# Reshaping a nanobody against a PaaI family thioesterase

Target thioesterase: MSFTLSTLPPSLTEVFKIRGVKINESRSCTTLTIEFSPEMLDDYGYIHGSIISTLNIIGAESAARFNIRDGEVLIVVNANLNFIKQPEVFDDLEVESCIVTRTDRLILVSTVIRCGESDIGRGSVLFVIEKIE

Starting nanobody: QVQLVESGGGLVQAGGSLRLSCTASGYTDNILLIAWYRQAPGKERELVAAILKTGRTMYADSVKGRFTISRDNTKNTVSLQMDSLKPEDTAVYYCNALQRNPRSGLLTHFWGQGTQVTVSS

Structure prediction before any mutation:
């Protein structure tokens, strides 16, 4: 089962214009590309931390979804994010997310968030796998 | 300091076209983007289109396919070609530039005075 744009909540798809999804199955990574918008900027012209935080979680979910079965859901139980820097120039945003480790009940995903060539955030997300019965 | 001057607004019938221009003067180095916003009476200001320093363009969904943002040969003028105009496009259109201060690294928005666009039915 691959991640598709239709799996995101409608409110997020109205805010984020996802231009593409790349999947590297051998490395267990996904890369989401999001179109930049001036509306992502705060009053001082910096990319809102909330944008970067949301990319951390939705990026990580995109990678983790390759590792669950029908009837299973992912629940975020921990998310960490380092805000690295603001970009030198604006361009589309990317989040590359790779599975670090997984067990029967947990998936840990690492993320790198970029704007153009600049790393603007690095994070991790821990998911619990729950069965719906 | 950057000064922005808009021109090209006016009255046009629905289905018509207008071309807005925004000319930047003063210290224009390190402009990271130039954008057009609009504000109709009683509504919040909204993004219409932007062009990044890299040349990438982006548009609000409501104007995509009808409006085109471009830089001209001077590189200090950004234009907004508005085709297939609708009454809901009636607003004051503002030019915005975001510039990085080379000394402090801080970003500052500069705004033009606005130009009225009125689309009659």
């Amino acid at each position: 089962m691959s991640f598709t744009l239709s799996t995101l909540p409608p409110s997020l798809t109205e805010v984020f214009k996802i231009r593409g999804v790349k999947i590297n199955e051998s490395r267990s990574c996904t890369t989401l590309t999001i179109e930049f918008s001036p509306e992502m900027l705060d009053d001082y012209g910096y990319i809102h931390g909330s944008i970067i935080s949301t990319l951390n979680i939705i990026g990580a979910e995109s990678a983790a979804r390759f590792n669950i079965r029908d009837g299973e859901v992912l629940i975020v139980v921990n998310a960490n994010l380092n805000f690295i820097k603001q970009p030198e120039v604006f361009d589309d945003l990317e989040v590359e997310s790779c599975i670090v480790t997984r067990t029967d009940r947990l998936i840990l995903v690492s993320t790198v968030i970029r704007c153009g060539e600049s790393d603007i955030g690095r994070g991790s997300v821990l998911f619990v796998i729950e069965k719906i019965e | 300091q950057v000064q922005l001057v808009e021109s090209g607004g006016g009255l046009v019938q629905a289905g018509g076209s207008l071309r807005l221009s925004c000319t930047a003067s003063g210290y224009t180095d390190n402009i990271l983007l130039i954008a057009w916003y609009r504000q109709a009476p009683g509504k919040e200001r909204e993004l219409v289109a932007a062009i990044l320093k890299t040349g990438r363009t982006m548009y609000a969904d409501s104007v995509k396919g009808r409006f085109t943002i471009s830089r001209d040969n001077t590189k200090n003028t950004v234009s907004l070609q508005m085709d297939s105009l609708k009454p809901e496009d009636t607003a004051v259109y503002y030019c915005n530039a975001l510039q990085r201060n080379p000394r402090s690294g801080l970003l500052t928005h500069f705004w033009g005075q606005g130009t009225q666009v009125t689309v009659s039915s």

The site consists mostly of loops. Target Phe36, Pro38, Tyr46 and Phe90 offer nonpolar surface, accompanied by acidic residues such as Glu88 and Asp92 and the basic Lys17 and Arg19.

All structures and binding outcomes here are computed, not measured. Each design changes the template, meaning the best nanobody so far. Changed residues always belong to the binder, which is numbered sequentially rather than by an antibody scheme.

## 1. Arg100 to His

Q: Arg100, in CDR3, lies against target Glu88, forms a salt bridge with it and hydrogen-bonds to the Pro87 and Glu88 backbone. Will the target be bound less tightly with His here?

A: Yes, less tightly, by prediction. His only grazes target Glu88, probably lacking the reach and charge for those bonds.

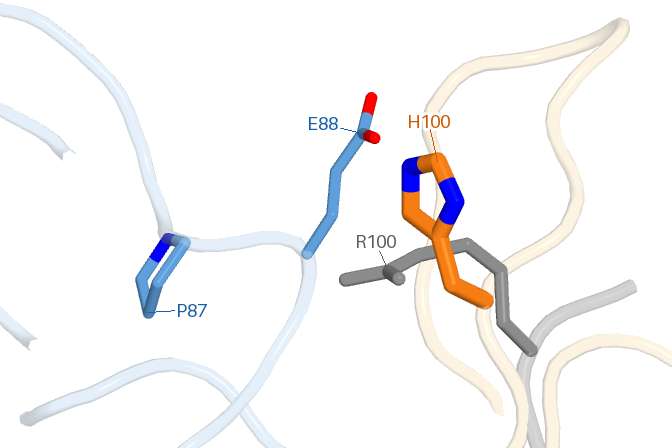
Arg100 (gray) to His (orange), beside target Pro87 and Glu88 (blue). In every panel, a dashed line is a polar contact in that particular model; the discussion ignores those that don't recur across predictions.

## 2. Leu33 to Asp, Arg100 to Asn, Leu106 to Glu

Q: Leu33 contacts target Phe36 and Phe90, Arg100 holds target Glu88, and Leu106 brushes target Tyr46. True or false: these changes would boost affinity.

A: False; predicted affinity drops sharply. No reliable pose emerges. Adding negative charge near an acidic site may hurt, though the three effects cannot be separated.

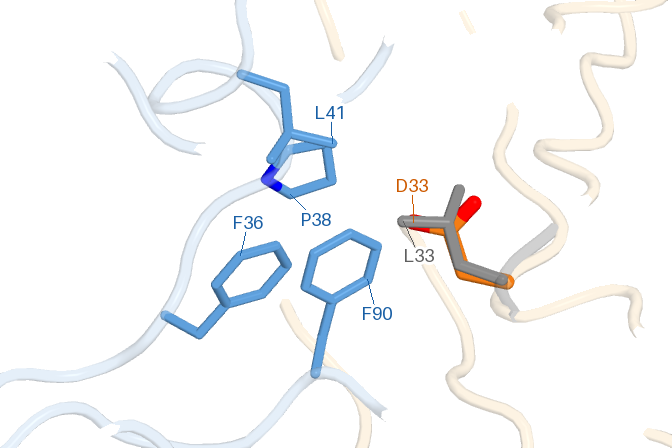
Leu33 to Asp, overlaid on the template's pose near target Phe36 and Phe90.

## 3. Leu107 to Glu

Q: Leu107, in CDR3, rests against target Gly45 and Tyr46. Is the Glu variant worse at binding than the template?

A: Yes, it is predicted to be far worse. Its placement is uncertain, but burying a charge against this loop is probably costly.

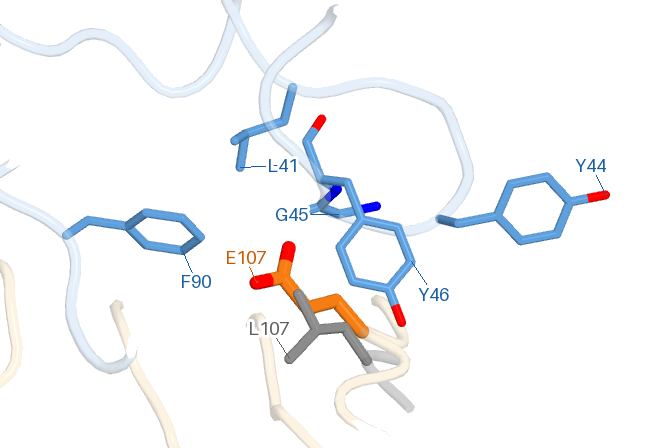
Leu107 to Glu, overlaid on the template's pose near target Gly45 and Tyr46.

## 4. Leu52 to Val, Arg100 to His, Leu106 to Val

Q: Leu52 meets target Phe36 and Phe90, Arg100 engages target Pro87 and Glu88, and Leu106 skims target Tyr46. Do these changes favour or disfavour complex formation?

A: It is computed to be disfavoured. The contacts cannot be trusted, though His100, already a setback alone, may contribute.

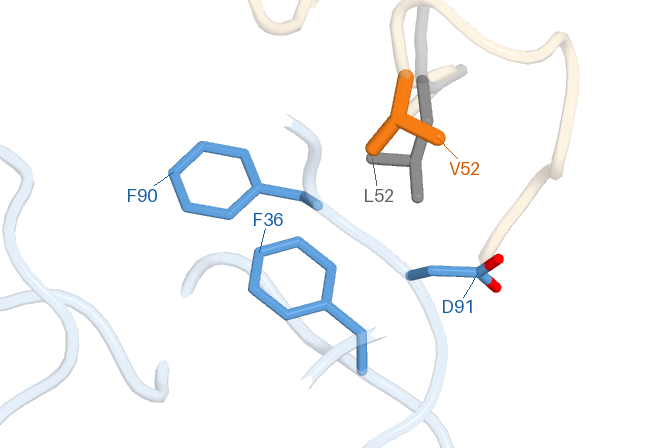
Leu52 to Val, with target Phe36, Phe90 and Asp91.

## 5. Leu33 to Asn, Ala50 to His, Leu52 to His

Q: Both leucines touch target Phe36 and Phe90, while Ala50 meets target Pro38. Will the target be bound less tightly after these changes?

A: Yes, much less tightly in the model. The binder finds no convincing position, perhaps because three polar replacements together suit this nonpolar patch poorly.

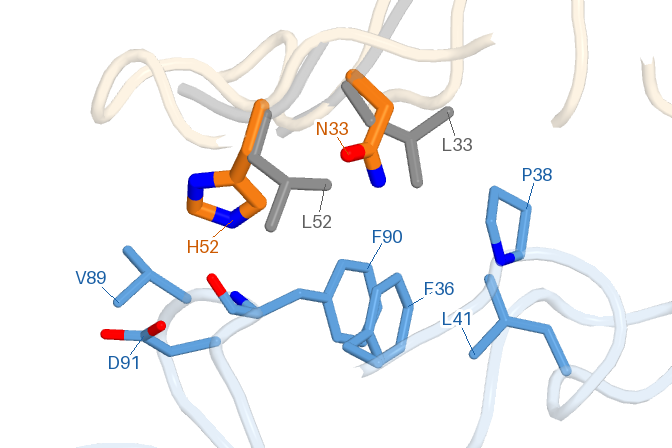
Leu52 to His and Leu33 to Asn, overlaid on the template's pose near target Phe36, Pro38 and Phe90.

## 6. Leu33 to Phe

Q: Leu33, in CDR1, sits against target Phe36 and Phe90. True or false: Phe would boost affinity.

A: True, predicted affinity goes up, and this becomes the template. The ring keeps target Phe90 and trades Phe36 for Pro38 and Leu41, probably filling the nonpolar patch more fully. Binder Arg56 and Met58 also gain packing against target Asp92 and Glu35, respectively.

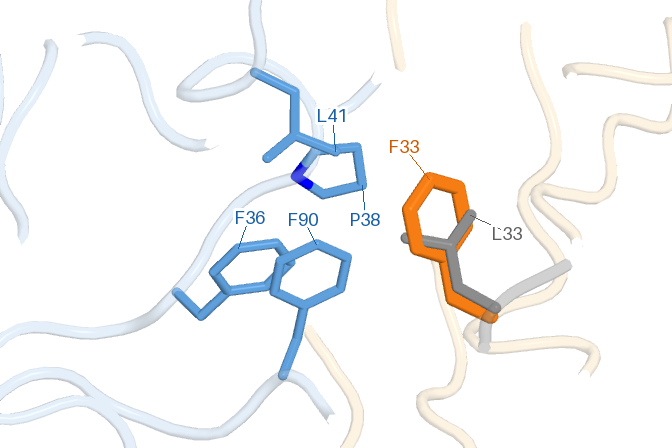
Leu33 to Phe, among target Phe36, Pro38, Leu41 and Phe90.

## 7. Phe33 to Leu, Leu52 to Ala, Thr54 to Tyr

Q: Phe33 and Leu52 cover the nonpolar patch, while Thr54 grazes target Phe90 and Asp91. Is this variant worse at binding than the template?

A: Yes, worse, as modelled. The pose changes: Leu33 contacts target Pro38 and Leu41, Ala52 skims target Asp43 through Gly45, and Tyr54 meets target Asp43 and Tyr44. None retains target Phe90, which may explain the loss.

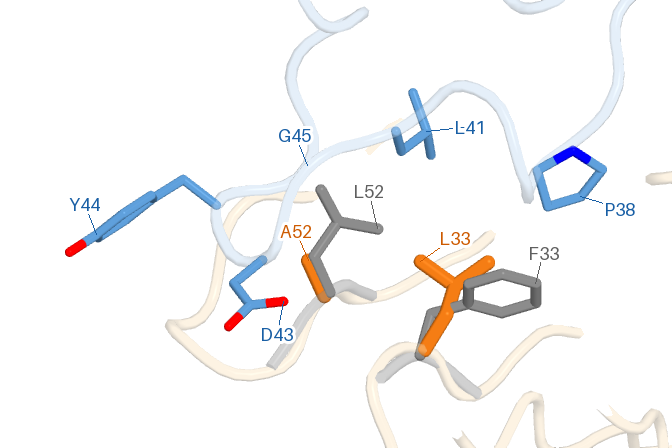
Phe33 to Leu and Leu52 to Ala near target Pro38, Leu41 and Tyr44, with the template overlaid on the new pose.

## 8. Leu52 to Trp

Q: Leu52, in CDR2, contacts target Phe36 and Phe90. Is complex formation favoured or disfavoured by Trp?

A: Strongly disfavoured, the prediction says. The binder sits differently, with Trp against target Leu41, Tyr44, Gly45 and Phe90. The large ring probably cannot fit where Leu does.

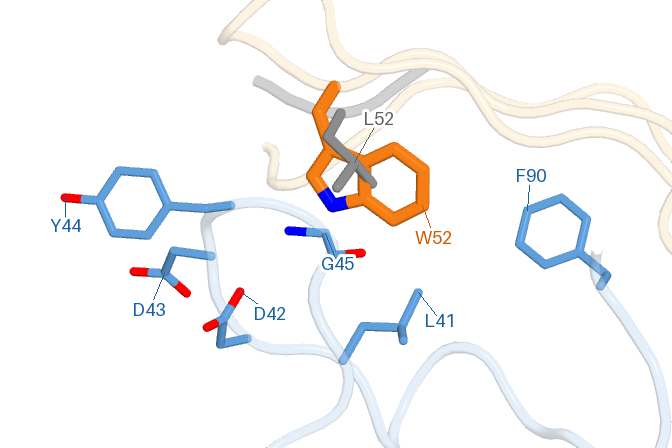
Leu52 to Trp near target Leu41, Tyr44 and Phe90, with the template overlaid on the new pose.

## 9. Thr57 to Trp

Q: Thr57, in CDR2, makes glancing contact with target Arg19 and Glu35. Will the target be bound less tightly with Trp?

A: Yes, far looser binding is expected. No dependable pose results, and the old, slight contacts do not explain so large a loss.

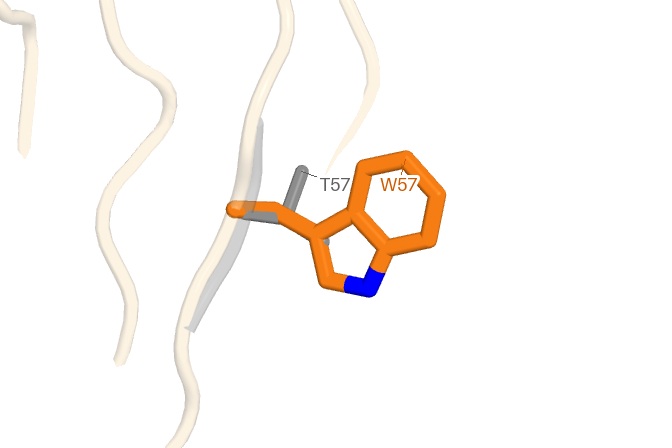
Thr57 to Trp, overlaid on the template's pose, with no target residue near enough to draw.

## 10. Arg56 to Gly

Q: Arg56, in CDR2, forms salt bridges with target Asp91 and Asp92 but lies near the like-charged target Arg19. True or false: Gly would boost affinity.

A: False; computed affinity goes down. Gly makes no lasting contact, and binder Tyr59 loses its backbone hydrogen bond to target Lys17. The lost bonds apparently outweigh any relieved repulsion and new contacts elsewhere with target Val89 and Ser37.

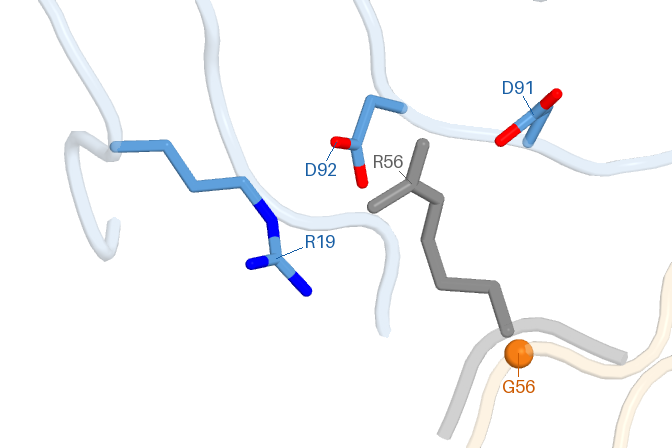
Arg56 to Gly, with target Arg19, Asp91 and Asp92.

## 11. Arg100 to Thr

Q: In this template, Arg100 leans on target Glu88 and hydrogen-bonds to the Pro87 and Glu88 backbone. Is the Thr variant worse at binding?

A: Yes, it is modelled as worse. Thr seems too short to keep hold of the target, and binder Arg56 also loses its packing against target Asp92.

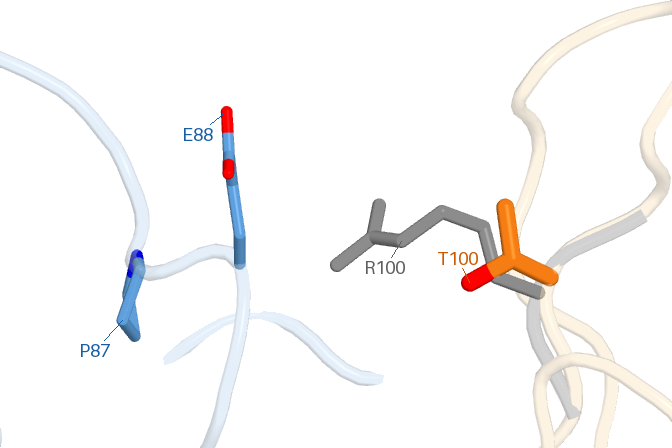
Arg100 to Thr, with target Pro87 and Glu88.

## 12. Leu32 to Arg

Q: Leu32, in CDR1, touches target Phe90. Is complex formation favoured or disfavoured by Arg?

A: Disfavoured, by prediction. Arg32 keeps target Phe90, contacts Glu88 and hydrogen-bonds to its backbone, but binder Arg100 loses its hydrogen bonds to that loop. The two arginines may compete for one spot.

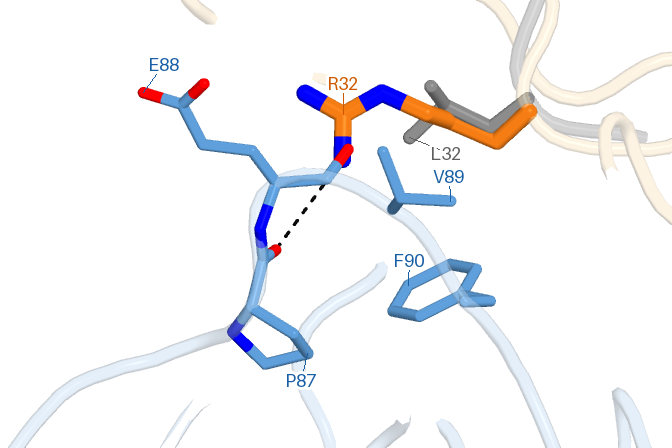
Leu32 to Arg, with target Pro87, Glu88 and Phe90.

## 13. Leu32 to Tyr, Leu52 to Arg, Leu107 to Phe

Q: Leu32 touches target Phe90, Leu52 target Phe36 and Phe90, and Leu107 target Gly45 and Tyr46. Will the target be bound less tightly after these changes?

A: Yes, far less tightly, as computed. No credible arrangement is found. Three larger side chains may crowd the interface, but none can be singled out.

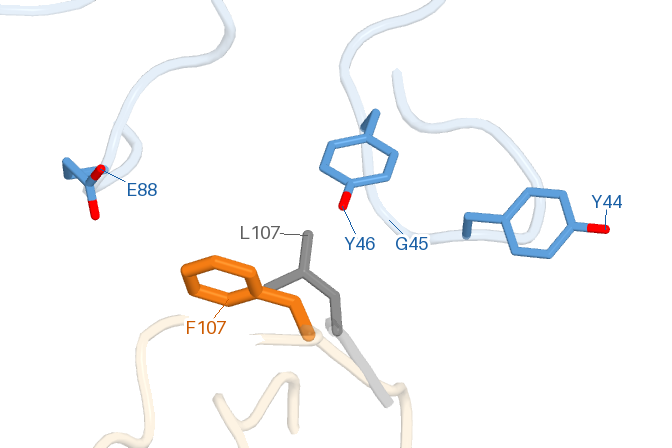
Leu107 to Phe, overlaid on the template's pose near target Gly45 and Tyr46.

## 14. His109 to Tyr

Q: His109, in CDR3, only brushes target Asp43. True or false: Tyr would boost affinity.

A: True, predicted affinity rises, and Tyr109 joins Phe33 in the template. It lies against target Asp43 and Gly45 and hydrogen-bonds to the Asp42 backbone, so its longer reach probably helps. Binder Lys64 also no longer sits near the like-charged target Lys17.

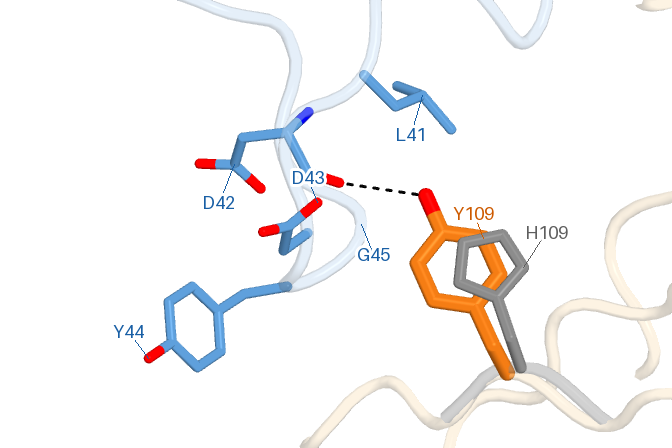
His109 to Tyr, with target Asp42, Asp43 and Gly45.

## 15. Leu98 to Phe

Q: Leu98, in CDR3, contacts target Gly45 and Phe90. Is the Phe variant worse at binding than the template?

A: Yes, worse in the model. Phe keeps both partners, but binder Met58, Leu107 and Tyr109 lose packing against target Phe36, Gly45 and Asp43, respectively. Its bulk may wedge the surfaces apart.

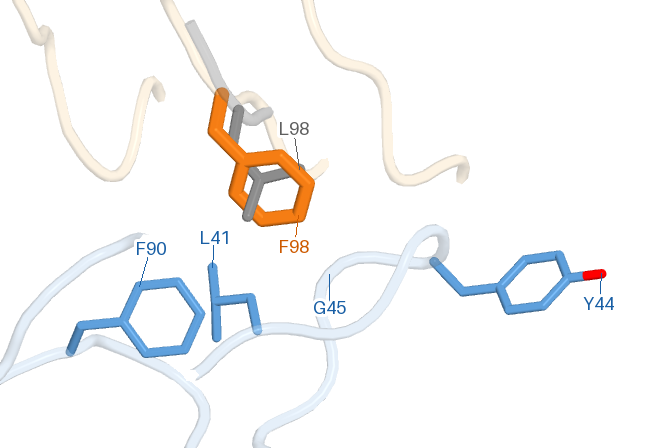
Leu98 to Phe, with target Gly45 and Phe90.

## 16. Thr54 to Val, Met58 to Ile, Leu107 to His

Q: Thr54 grazes target Phe90 and Asp91, Met58 spans target Glu35, Phe36 and Pro38, and Leu107 meets target Gly45 and Tyr46. Do these changes favour or disfavour complex formation?

A: It is predicted to be favoured, and all three enter the template. Val54 settles against target Asp91, while Ile58 keeps only target Glu35. His107 retains the old packing and hydrogen-bonds to the target Gly45 backbone, and the backbones of binder His107 and Gly105 bond to target Tyr46. These gains may outweigh the hydrogen bonds lost by binder Arg100 and Tyr109, though no single change can take the credit.

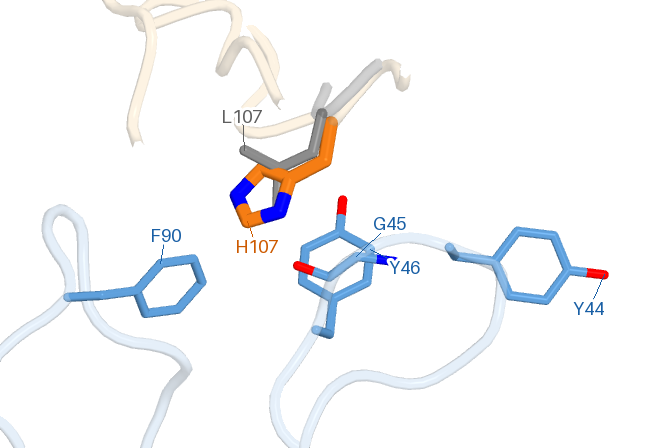
Leu107 to His, with target Gly45 and Tyr46.

## 17. Arg56 to Ala

Q: Arg56 still pairs with target Asp91 and Asp92, close to target Arg19. Will the target be bound less tightly with Ala?

A: Yes, much weaker binding is expected. Ala has no stable contact, and the missing salt bridges are the likely cause. Binder Ile58 gains target Phe36, but binder Arg100 loses its packing against target Glu88, and binder His107 its backbone bond to target Tyr46.

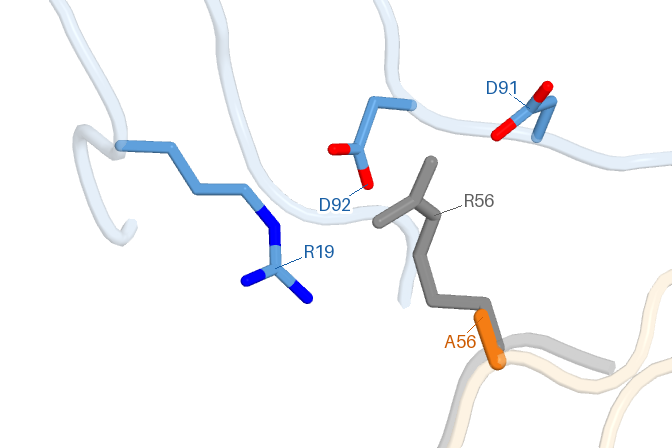
Arg56 to Ala, with target Arg19, Asp91 and Asp92.

## What this target wants

Design 16 is the best overall, with far better predicted binding than the start and a confidently modelled interface. It carries Leu33 to Phe, Thr54 to Val, Met58 to Ile, Leu107 to His and His109 to Tyr.

Final nanobody: QVQLVESGGGLVQAGGSLRLSCTASGYTDNILFIAWYRQAPGKERELVAAILKVGRTIYADSVKGRFTISRDNTKNTVSLQMDSLKPEDTAVYYCNALQRNPRSGLHTYFWGQGTQVTVSS

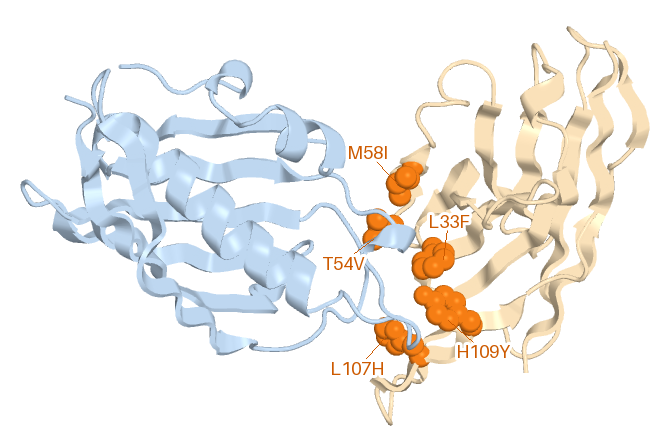
The final complex, with the target pale blue, the binder pale orange and the changed side chains as orange spheres.

The predictions favour a closely fitted nonpolar core around target Phe36, Pro38, Leu41 and Phe90, supplied by binder Leu32, Phe33, Leu52 and Leu98. Size matters by position: a ring helps at 33 but hurts as Trp at 52 or Phe at 98.

Around that core, they favour long, positive side chains: binder Arg56 for target Asp91 and Asp92, and binder Arg100 for target Glu88. The target loop from Asp42 to Tyr46 suits rings that can also hydrogen-bond, namely binder Tyr109 and His107, the latter tested only alongside Val54 and Ile58.

In the binder, the predictions argue against shortening either arginine, adding another at 32, placing Glu at 107 or Trp at 57, and making several core positions polar at once.